Designing an antibody against a bacterial thioredoxin family protein

Target, a bacterial thioredoxin family protein (residues unprefixed): MDILILATKNCAHRPILERELKDLDVNYKVKYVEDDPEAMEKYQIRNSPNLVVNEEVVFRASPDASLPTDEELENYLNK

Starting antibody Fv (heavy chain H:, light chain L:, each numbered sequentially): VH: QVQLVQSGAEVKKPGSSVKVSCEASGVTFDMSLISWVRQAPGQGLEWMGGIIPKYDVTNYAQKFQGRVTITADGLTSTVYMELSRLRSEDTAVYFCARPAGPFPSFWDSRNIWGQGTMVTVSA VL: DIQMTQSPSSLSASVGDRVTITCRASQSIDTLLNWYQQKPGKAPSLLIFSAIFLASGVPSRFSGSGSGTDFTLTISSLQPEDFATYYCQQNYDGLWTFGQGTKVEIK

Folding the sequences together gives this model.
């Protein structure tokens, strides 16, 4: 299972999402859109942070979103 | 139509504390990073710290660590900045600021600023 | 904390002049640098974000450049309304540091 957080470097929310994943004892990688414009284009990133599981965006930050709950994260990761 | 409205000006004595409020209207409050910045007369901008209210996650500039406390009340959509052990050097205008949207946007980094609160510390 | 150093602290210029303000970070901040304009009695307003991108509604005479530790704000043809103080600001992880400011005065 490939778990990727895709974020901007100025994001204060990314550390919170990381803590949530660490609390679930999962391994993940972080990529920054500033360093990886191909990932930004591929996943059509506009906001930060985003969660990608097996190359599928399962959570996308948006004006109306909150970070995933523990239940939502468990669901994304059990797929 | 996002607004940040701050509490009124205050005059304080050295050694006391001040608590400035910043009430958000028109946007999601609890996911936003709300920052506090001050500016002494004729001086530059100083970031003091910030909070993400939903998670009660705070960060403080090293200069203010131990004297500043930032808190939030989700029921009133209000953030508070408390600065203790005031000195004359703490005389400044105190601003709150937040991003236009709750999360950082790669293409739009605008912030919305409160009107500022003058705090005067004098004997 | 990352330190930001602006140069010059102040300058005087005439309408129509090209104005250049520099900002140096104490460590690499990649392109995570904003420029703000502040007029007396007002909150700062964003001019440039991510080192080079012009904020919405900002006149095209403003431009930014740089990456890593060295950054420049340029006003190509100074206008009377550009009399203000300018600040750079880094924002890694949502943690801010401002430069000390550059006051631009009209001759």
């Amino acid at each position: 299972m490939d778990i990727l957080i895709l974020a901007t470097k100025n994001c204060a929310h990314r550390p919170i999402l990381e803590r949530e994943l660490k609390d679930l004892d999962v391994n993940y990688k972080v990529k920054y859109v500033e360093d990886d414009p191909e990932a930004m284009e591929k996943y059509q990133i506009r906001n930060s942070p985003n969660l990608v599981v097996n190359e599928e965006v399962v959570f996308r930050a948006s004006p109306d979103a909150s970070l995933p709950t523990d239940e939502e994260l468990e669901n994304y990761l059990n797929k | 139509q996002v607004q940040l409205v701050q509490s009124g000006a205050e005059v304080k004595k050295p050694g006391s504390s001040v608590k400035v409020s910043c009430e958000a209207s028109g946007v999601t409050f609890d996911m936003s990073l709300i920052s506090w910045v001050r500016q002494a007369p004729g001086q530059g901008l100083e970031w003091m710290g910030g909070i993400i209210p939903k998670y009660d996650v705070t960060n403080y500039a090293q200069k203010f660590q131990g004297r500043v406390t930032i808190t939030a009340d989700g029921l009133t959509s209000t953030v508070y900045m408390e600065l203790s052990r005031l000195r004359s050097e703490d005389t400044a205008v105190y601003f709150c600021a937040r991003p236009a949207g709750p999360f950082p946007s790669f293409w739009d980094s605008r912030n919305i600023w409160g009107q500022g609160t003058m705090v005067t510390v004098s004997a | 904390d990352i330190q930001m150093t602006q140069s010059p602290s102040s300058l005087s210029a005439s309408v129509g002049d090209r104005v250049t303000i520099t900002c140096r970070a104490s460590q690499s901040i990649d392109t995570l640098l904003n420029w703000y304009q502040q007029k007396p009695g007002k909150a700062p307003s964003l001019l440039i974000f991510s080192a080079i991108f012009l904020a919405s509604g900002v006149p095209s005479r403003f431009s930014g450049s740089g990456s890593g530790t060295d950054f420049t704000l340029t006003i190509s043809s100074l206008q009377p309304e550009d009399f203000a103080t300018y600040y750079c600001q880094q924002n890694y992880d949502g943690l801010w540091t401002f430069g000390q400011g550059t006051k631009v005065e009209i001759k």

Every structure and binding effect here is a computed prediction, and nothing has been measured.

1. What happens with H:I52L, H:P102L and H:S105V together? H:I52 lies against A12 and H13, H:P102 meets P63 and makes a backbone hydrogen bond to H13, and H:S105 grazes R46 and N47. Predicted affinity decreases. H:L52 keeps its partners, but the other two positions lose theirs, and the bond between H:F106 and R46 disappears. Removing a rigid proline may loosen CDR-H3.

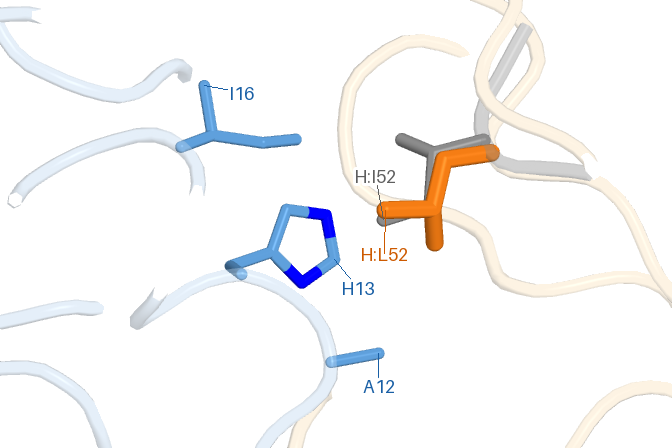
H:I52L near A12, H13 and I16, with the old side chain gray, the new one orange and target residues blue. Each close-up shows one of several predicted models, with close polar atoms joined by dashes; some don't hold up in repeat predictions, and the text doesn't count them.

2. How does the starting design respond to H:L33M, H:Y55T and H:F103Y? H:L33 touches A12, H:Y55 covers I16 and L67, and H:F103 nestles among H13, S48, P49, A61, A65, S66 and L67. Predicted affinity decreases sharply. No reliable pose emerges, so the cause is uncertain, though a hydroxyl may fit poorly in the phenylalanine's pocket.

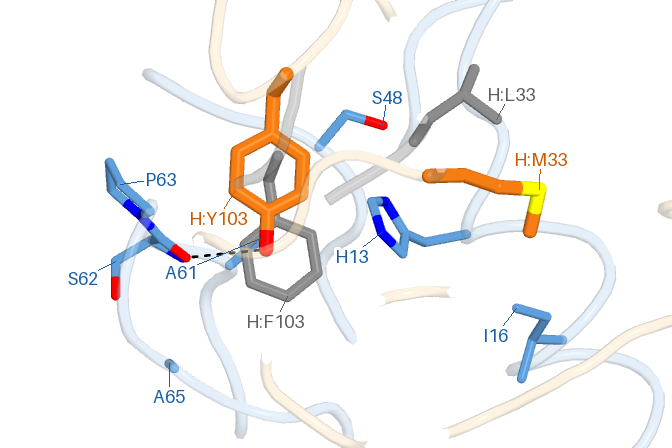
H:F103Y and H:L33M, with H13, I16, S48, A61 and A65.

3. What does H:F103L do alone, putting leucine in that pocket between H13 and P49? The result is a decrease in predicted affinity. Leucine only brushes N47, and the H:F106 bond to R46 is lost. Being hydrophobic is apparently not enough: the broad, flat ring probably fills the pocket and steadies the loop.

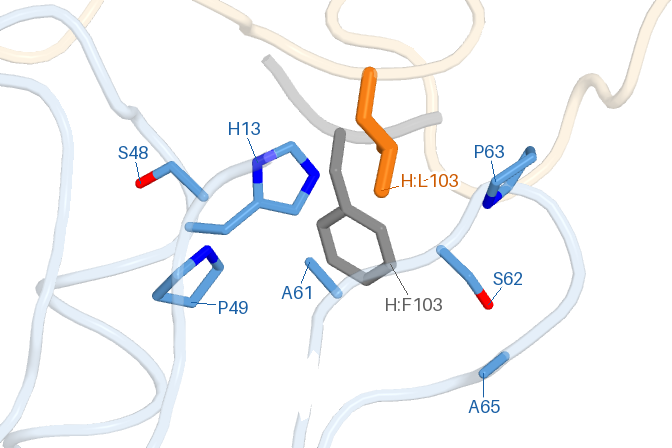
H:F103L, with H13, S48, P49, A61 and A65.

4. Suppose H:F103H puts a different ring there, alongside L:D30S and L:G94E? L:D30 forms a salt bridge with K9 while sitting near the like-charged D35, and L:G94 bonds to N10, backbone to backbone. Predicted affinity decreases steeply, and the complex cannot be placed with confidence. Histidine may be too small and polar for the pocket, but its effect is not isolated.

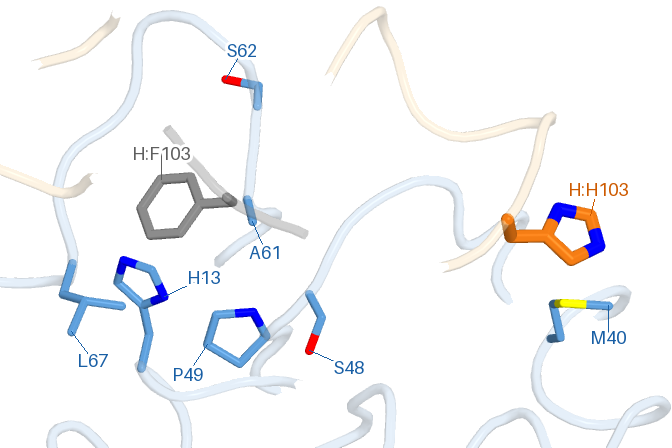
H:F103H overlaid on the parent's pose, with H13, S48, P49, A61 and L67.

5. What about H:F106I, further along CDR-H3? This phenylalanine rests on V33 and M40, and its backbone bonds to that of R46. Predicted affinity increases greatly, and this design becomes the parent. Isoleucine keeps V33 and the backbone bond while adding contact with I45 and R46. A compact, branched side chain seems to fit this hydrophobic patch better than a ring.

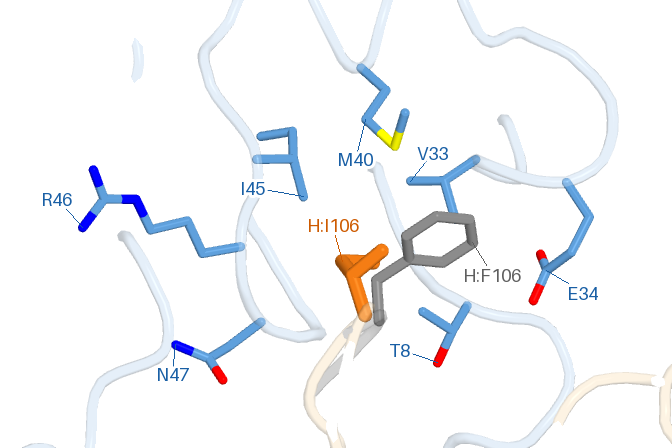
H:F106I, with V33, M40, I45 and R46.

6. Where do H:I106W, L:D30R and L:N91T lead? H:I106 sits against V33, I45 and R46, L:D30 pairs with K9, and L:N91 skims N10. There is a large decrease in predicted affinity, with no dependable pose to inspect. Tryptophan may overfill the patch, and arginine beside K9 may be repelled.

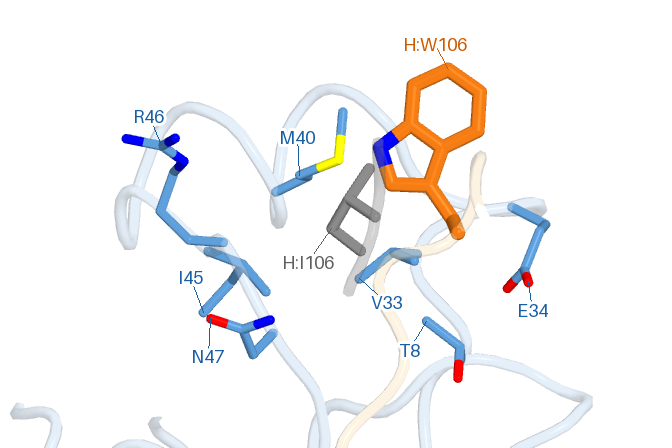
H:I106W, with V33, M40, I45 and R46.

7. What comes of H:Y55S, L:D30N and L:Y92I? The heavy-chain tyrosine spans I16 and L67, while the aspartate and the light-chain tyrosine both engage K9. Predicted affinity decreases markedly. L:N30 gains a hydrogen bond to D35, but H:S55 scarcely reaches I16, and L:I92 only grazes K9 and N10. The lost packing probably outweighs the new bond.

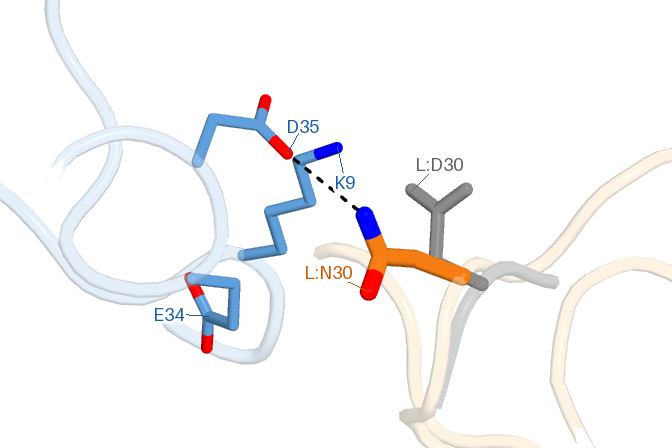
L:D30N, with K9, E34 and D35.

8. How do H:T28D, H:I52L and H:S105A fare? H:I52 contacts A12 and H13, while H:T28 just brushes P63 and H:S105 lightly meets R46 and N47. Predicted affinity decreases by a wide margin. With the pose uncertain, the contacts offer no explanation. Design 1 also changed H:I52 and H:S105, so either may matter.

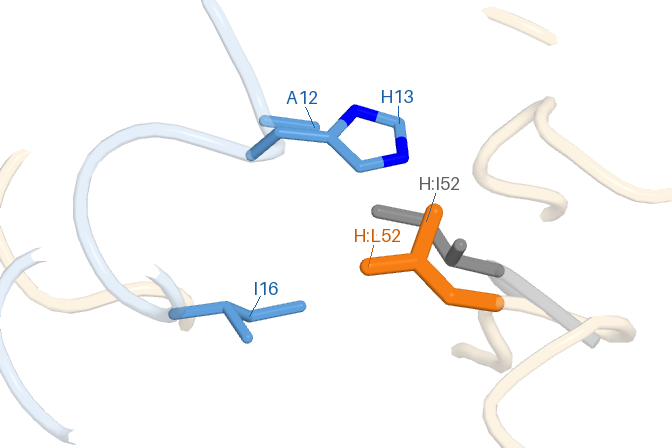
H:I52L, with A12, H13 and I16.

9. What if H:Y55S is combined with H:P102T and H:F103V? The original residues cover I16 and L67, engage H13 and P63, and fill the pocket by P49, respectively. Predicted affinity decreases strongly. The antibody shifts: H:T102 still bonds to H13 and now touches A12, but H:S55 loses steady contact and H:V103 hardly reaches H13. Shrinking both aromatics likely removes the anchors for the original pose.

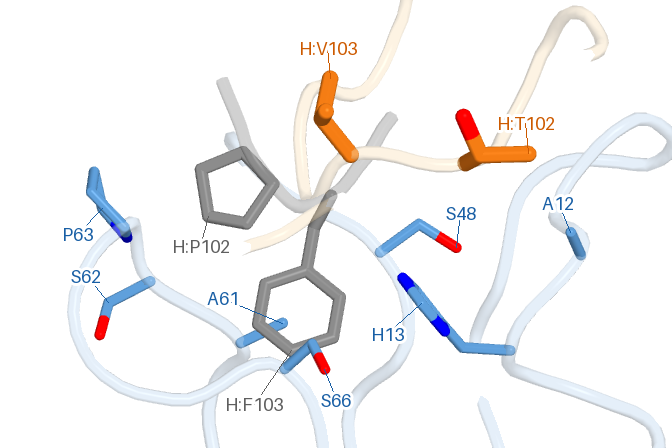
H:F103V and H:P102T, with A12, H13, S48, A61 and P63.

10. What follows from H:V57Y, L:L32A and L:D93E? H:V57 touches I16, L:L32 touches K9, and L:D93 makes a backbone bond to K9 and a salt bridge to R14. Predicted affinity increases, and all three mutations pass into the new parent. L:E93 keeps both links and also lies along R14 and P15, plausibly thanks to its extra length. H:Y57 stays on I16, H:Y55 gains a hydrogen bond to the L67 backbone, and L:A32 largely lets go of K9. No single mutation can be credited.

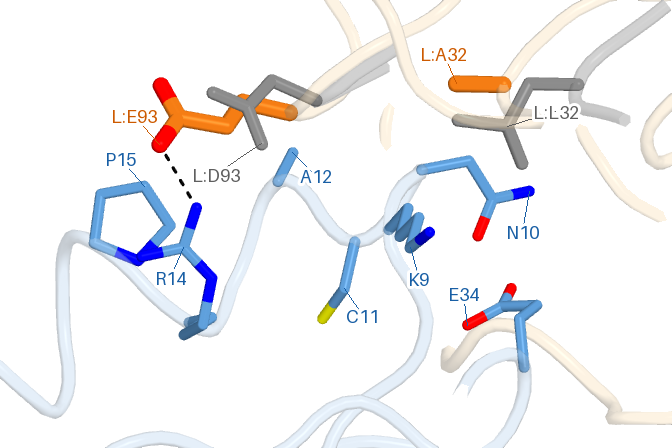
L:D93E and L:L32A, with K9, N10, R14 and P15.

11. What is the effect of H:G101Y, H:P104I and L:T31V? H:G101 has no steady target contact, and L:T31 skims K9 and E34. H:P104 sits against C11 and S48, with backbone bonds to N47 and S48. Predicted affinity decreases substantially. In a shifted pose, H:I104 meets M40 instead, L:V31 meets E34 and H:Y101 grazes N47, while H:P102 and H:F103 lose H13. The glycine and proline may be what shapes this loop for the target.

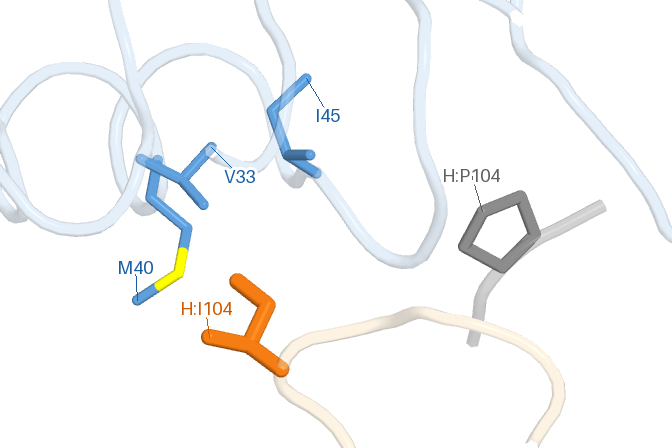
H:P104I, with the parent overlaid on the new pose, near V33, M40 and I45.

12. And H:P104S, with L:A32G and L:G94E? The proline engages C11, N47 and S48, the alanine brushes K9, and the glycine bonds to the N10 backbone. Here predicted affinity decreases sharply. H:S104 retains C11 and the S48 bond and adds hydrogen bonds to T8 and N10. However, L:G32 makes no steady contact, L:E94 trades its backbone bond for packing against N10 and A12, and K9 loses its salt bridge to L:D30 and its bond to L:E93. The new polar contacts apparently cannot repay those losses.

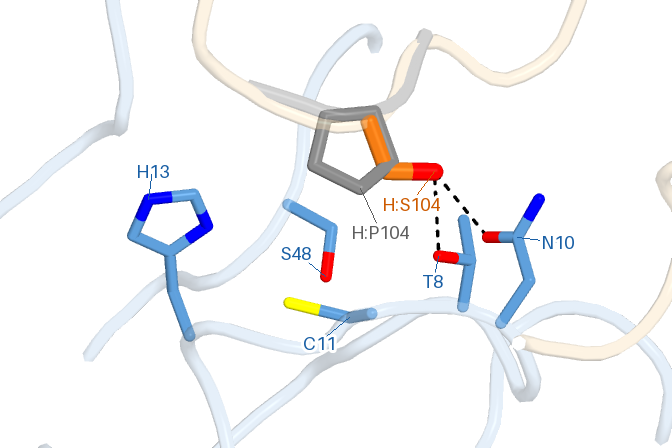
H:P104S, with T8, N10, C11 and S48.

13. What do H:Y55L, H:F103V and L:G94T bring? H:Y55 now both covers I16 and L67 and bonds to the latter, H:F103 fills its pocket, and L:G94 bonds to N10. They bring a large decrease in predicted affinity, and no trustworthy pose. Design 3 makes the lost phenylalanine a likely contributor.

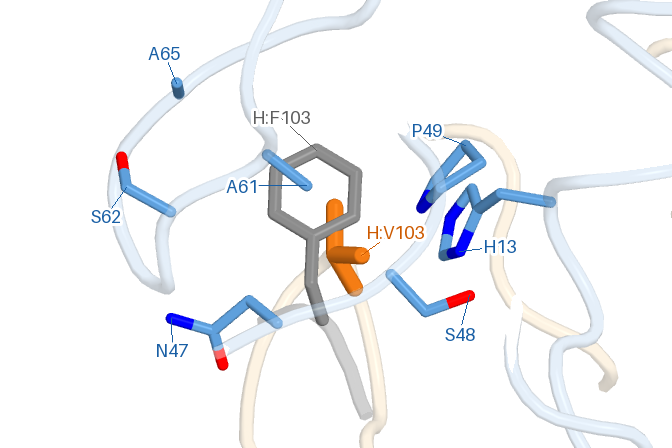
H:F103V, with H13, S48, P49, A61 and A65.

14. How does the parent take H:I34T, L:D30S and L:Y92L? H:I34 makes no steady target contact, L:D30 bridges to K9 near D35, and L:Y92 touches K9 and hydrogen-bonds to the target's Y32. Predicted affinity increases, making this the parent. L:S30 and L:L92 both keep touching K9, though the salt bridge and the Y32 bond go. H:T34 stays off the target, and H:L33 leaves A12. Relief of repulsion from D35 may help, but designs 4 and 7 also removed that charge, in other company, and lost ground.

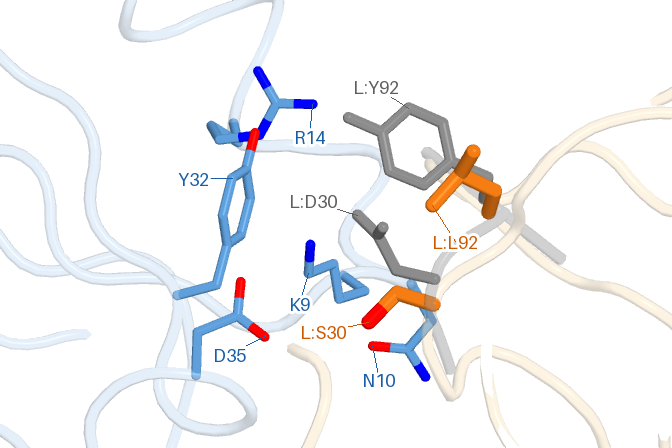
L:D30S and L:Y92L, with K9, Y32 and D35.

15. What does H:I52Y do by itself, where isoleucine lies against A12 and H13? Predicted affinity decreases greatly. Tyrosine hydrogen-bonds to H13 and touches H13 and I16, but leaves A12. Although new bonds to R19 and N47 appear elsewhere, H:M31 loses its bond to H13, H:K54 loses S66 and H:F103 loses S48. The bulky ring probably pushes its neighbors out of position.

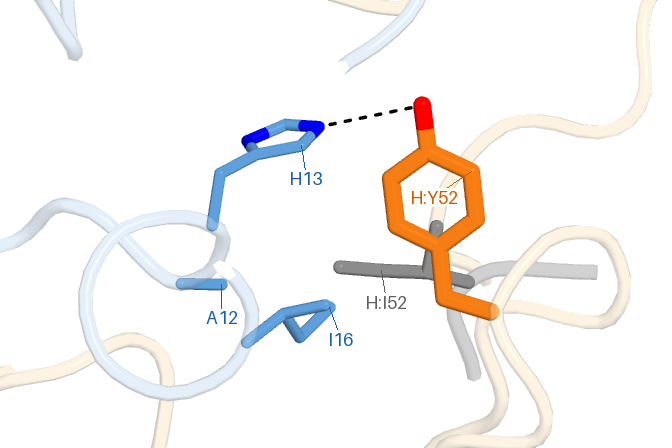
H:I52Y, with A12, H13 and I16.

16. What results from H:M31D, H:N111I and L:I29V? Only H:M31 steadily contacts the target, touching S66 and bonding to H13 through its backbone. Predicted affinity decreases. H:D31 keeps that bond but loses S66, H:P102 loses its H13 bond, and the other new residues remain off the target. Aspartate may be a poor substitute for methionine's nonpolar reach, though indirect effects of the other mutations are possible.

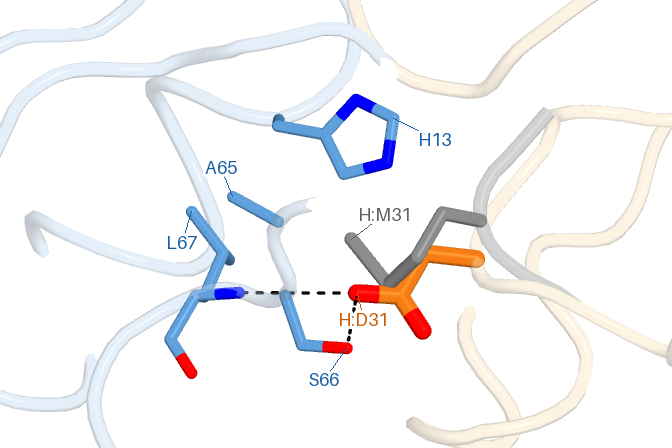
H:M31D, with H13, A65, S66 and L67.

The best overall is design 14, with a confidently modelled interface and a large increase in predicted affinity over the start. It carries H:I34T, H:V57Y, H:F106I, L:D30S, L:L32A, L:Y92L and L:D93E.

Final design: VH: QVQLVQSGAEVKKPGSSVKVSCEASGVTFDMSLTSWVRQAPGQGLEWMGGIIPKYDYTNYAQKFQGRVTITADGLTSTVYMELSRLRSEDTAVYFCARPAGPFPSIWDSRNIWGQGTMVTVSA VL: DIQMTQSPSSLSASVGDRVTITCRASQSISTALNWYQQKPGKAPSLLIFSAIFLASGVPSRFSGSGSGTDFTLTISSLQPEDFATYYCQQNLEGLWTFGQGTKVEIK

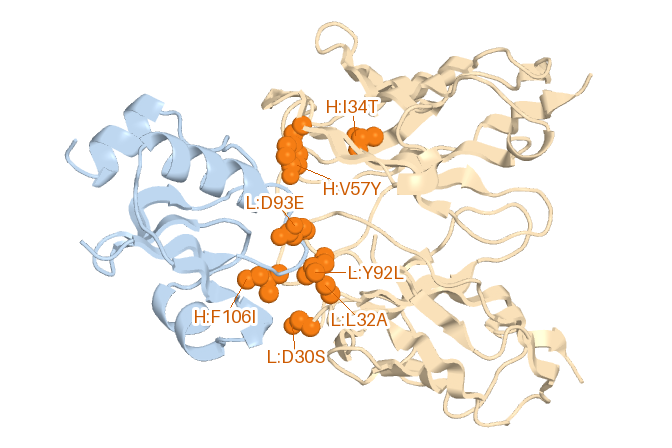
The final complex, with the target pale blue, the antibody pale orange and side chains that differ from the start as orange spheres.

So what does this target want? The predictions favor a CDR-H3 with phenylalanine at H:103, in the pocket lined by H13, P49 and A61, and a compact, branched hydrophobe at H:106 against V33, M40 and I45. Prolines at H:102 and H:104 appear to hold the backbone ready to bond with H13 and S48. Nearby, the predictions favor isoleucine at H:52 against A12 and H13, tyrosine at H:55 across I16 and L67, and, more tentatively, methionine at H:31 by S66.

On the light chain, the evidence comes only from combined mutations. It points to glutamate at L:93 for R14, glycine at L:94 for the N10 backbone, and uncharged residues at L:30 and L:92 against K9, where a salt bridge seems dispensable.

The predictions argue against replacing H:F103, putting bulky rings at H:52 or H:106, and giving up close packing or backbone bonds for an extra side-chain hydrogen bond.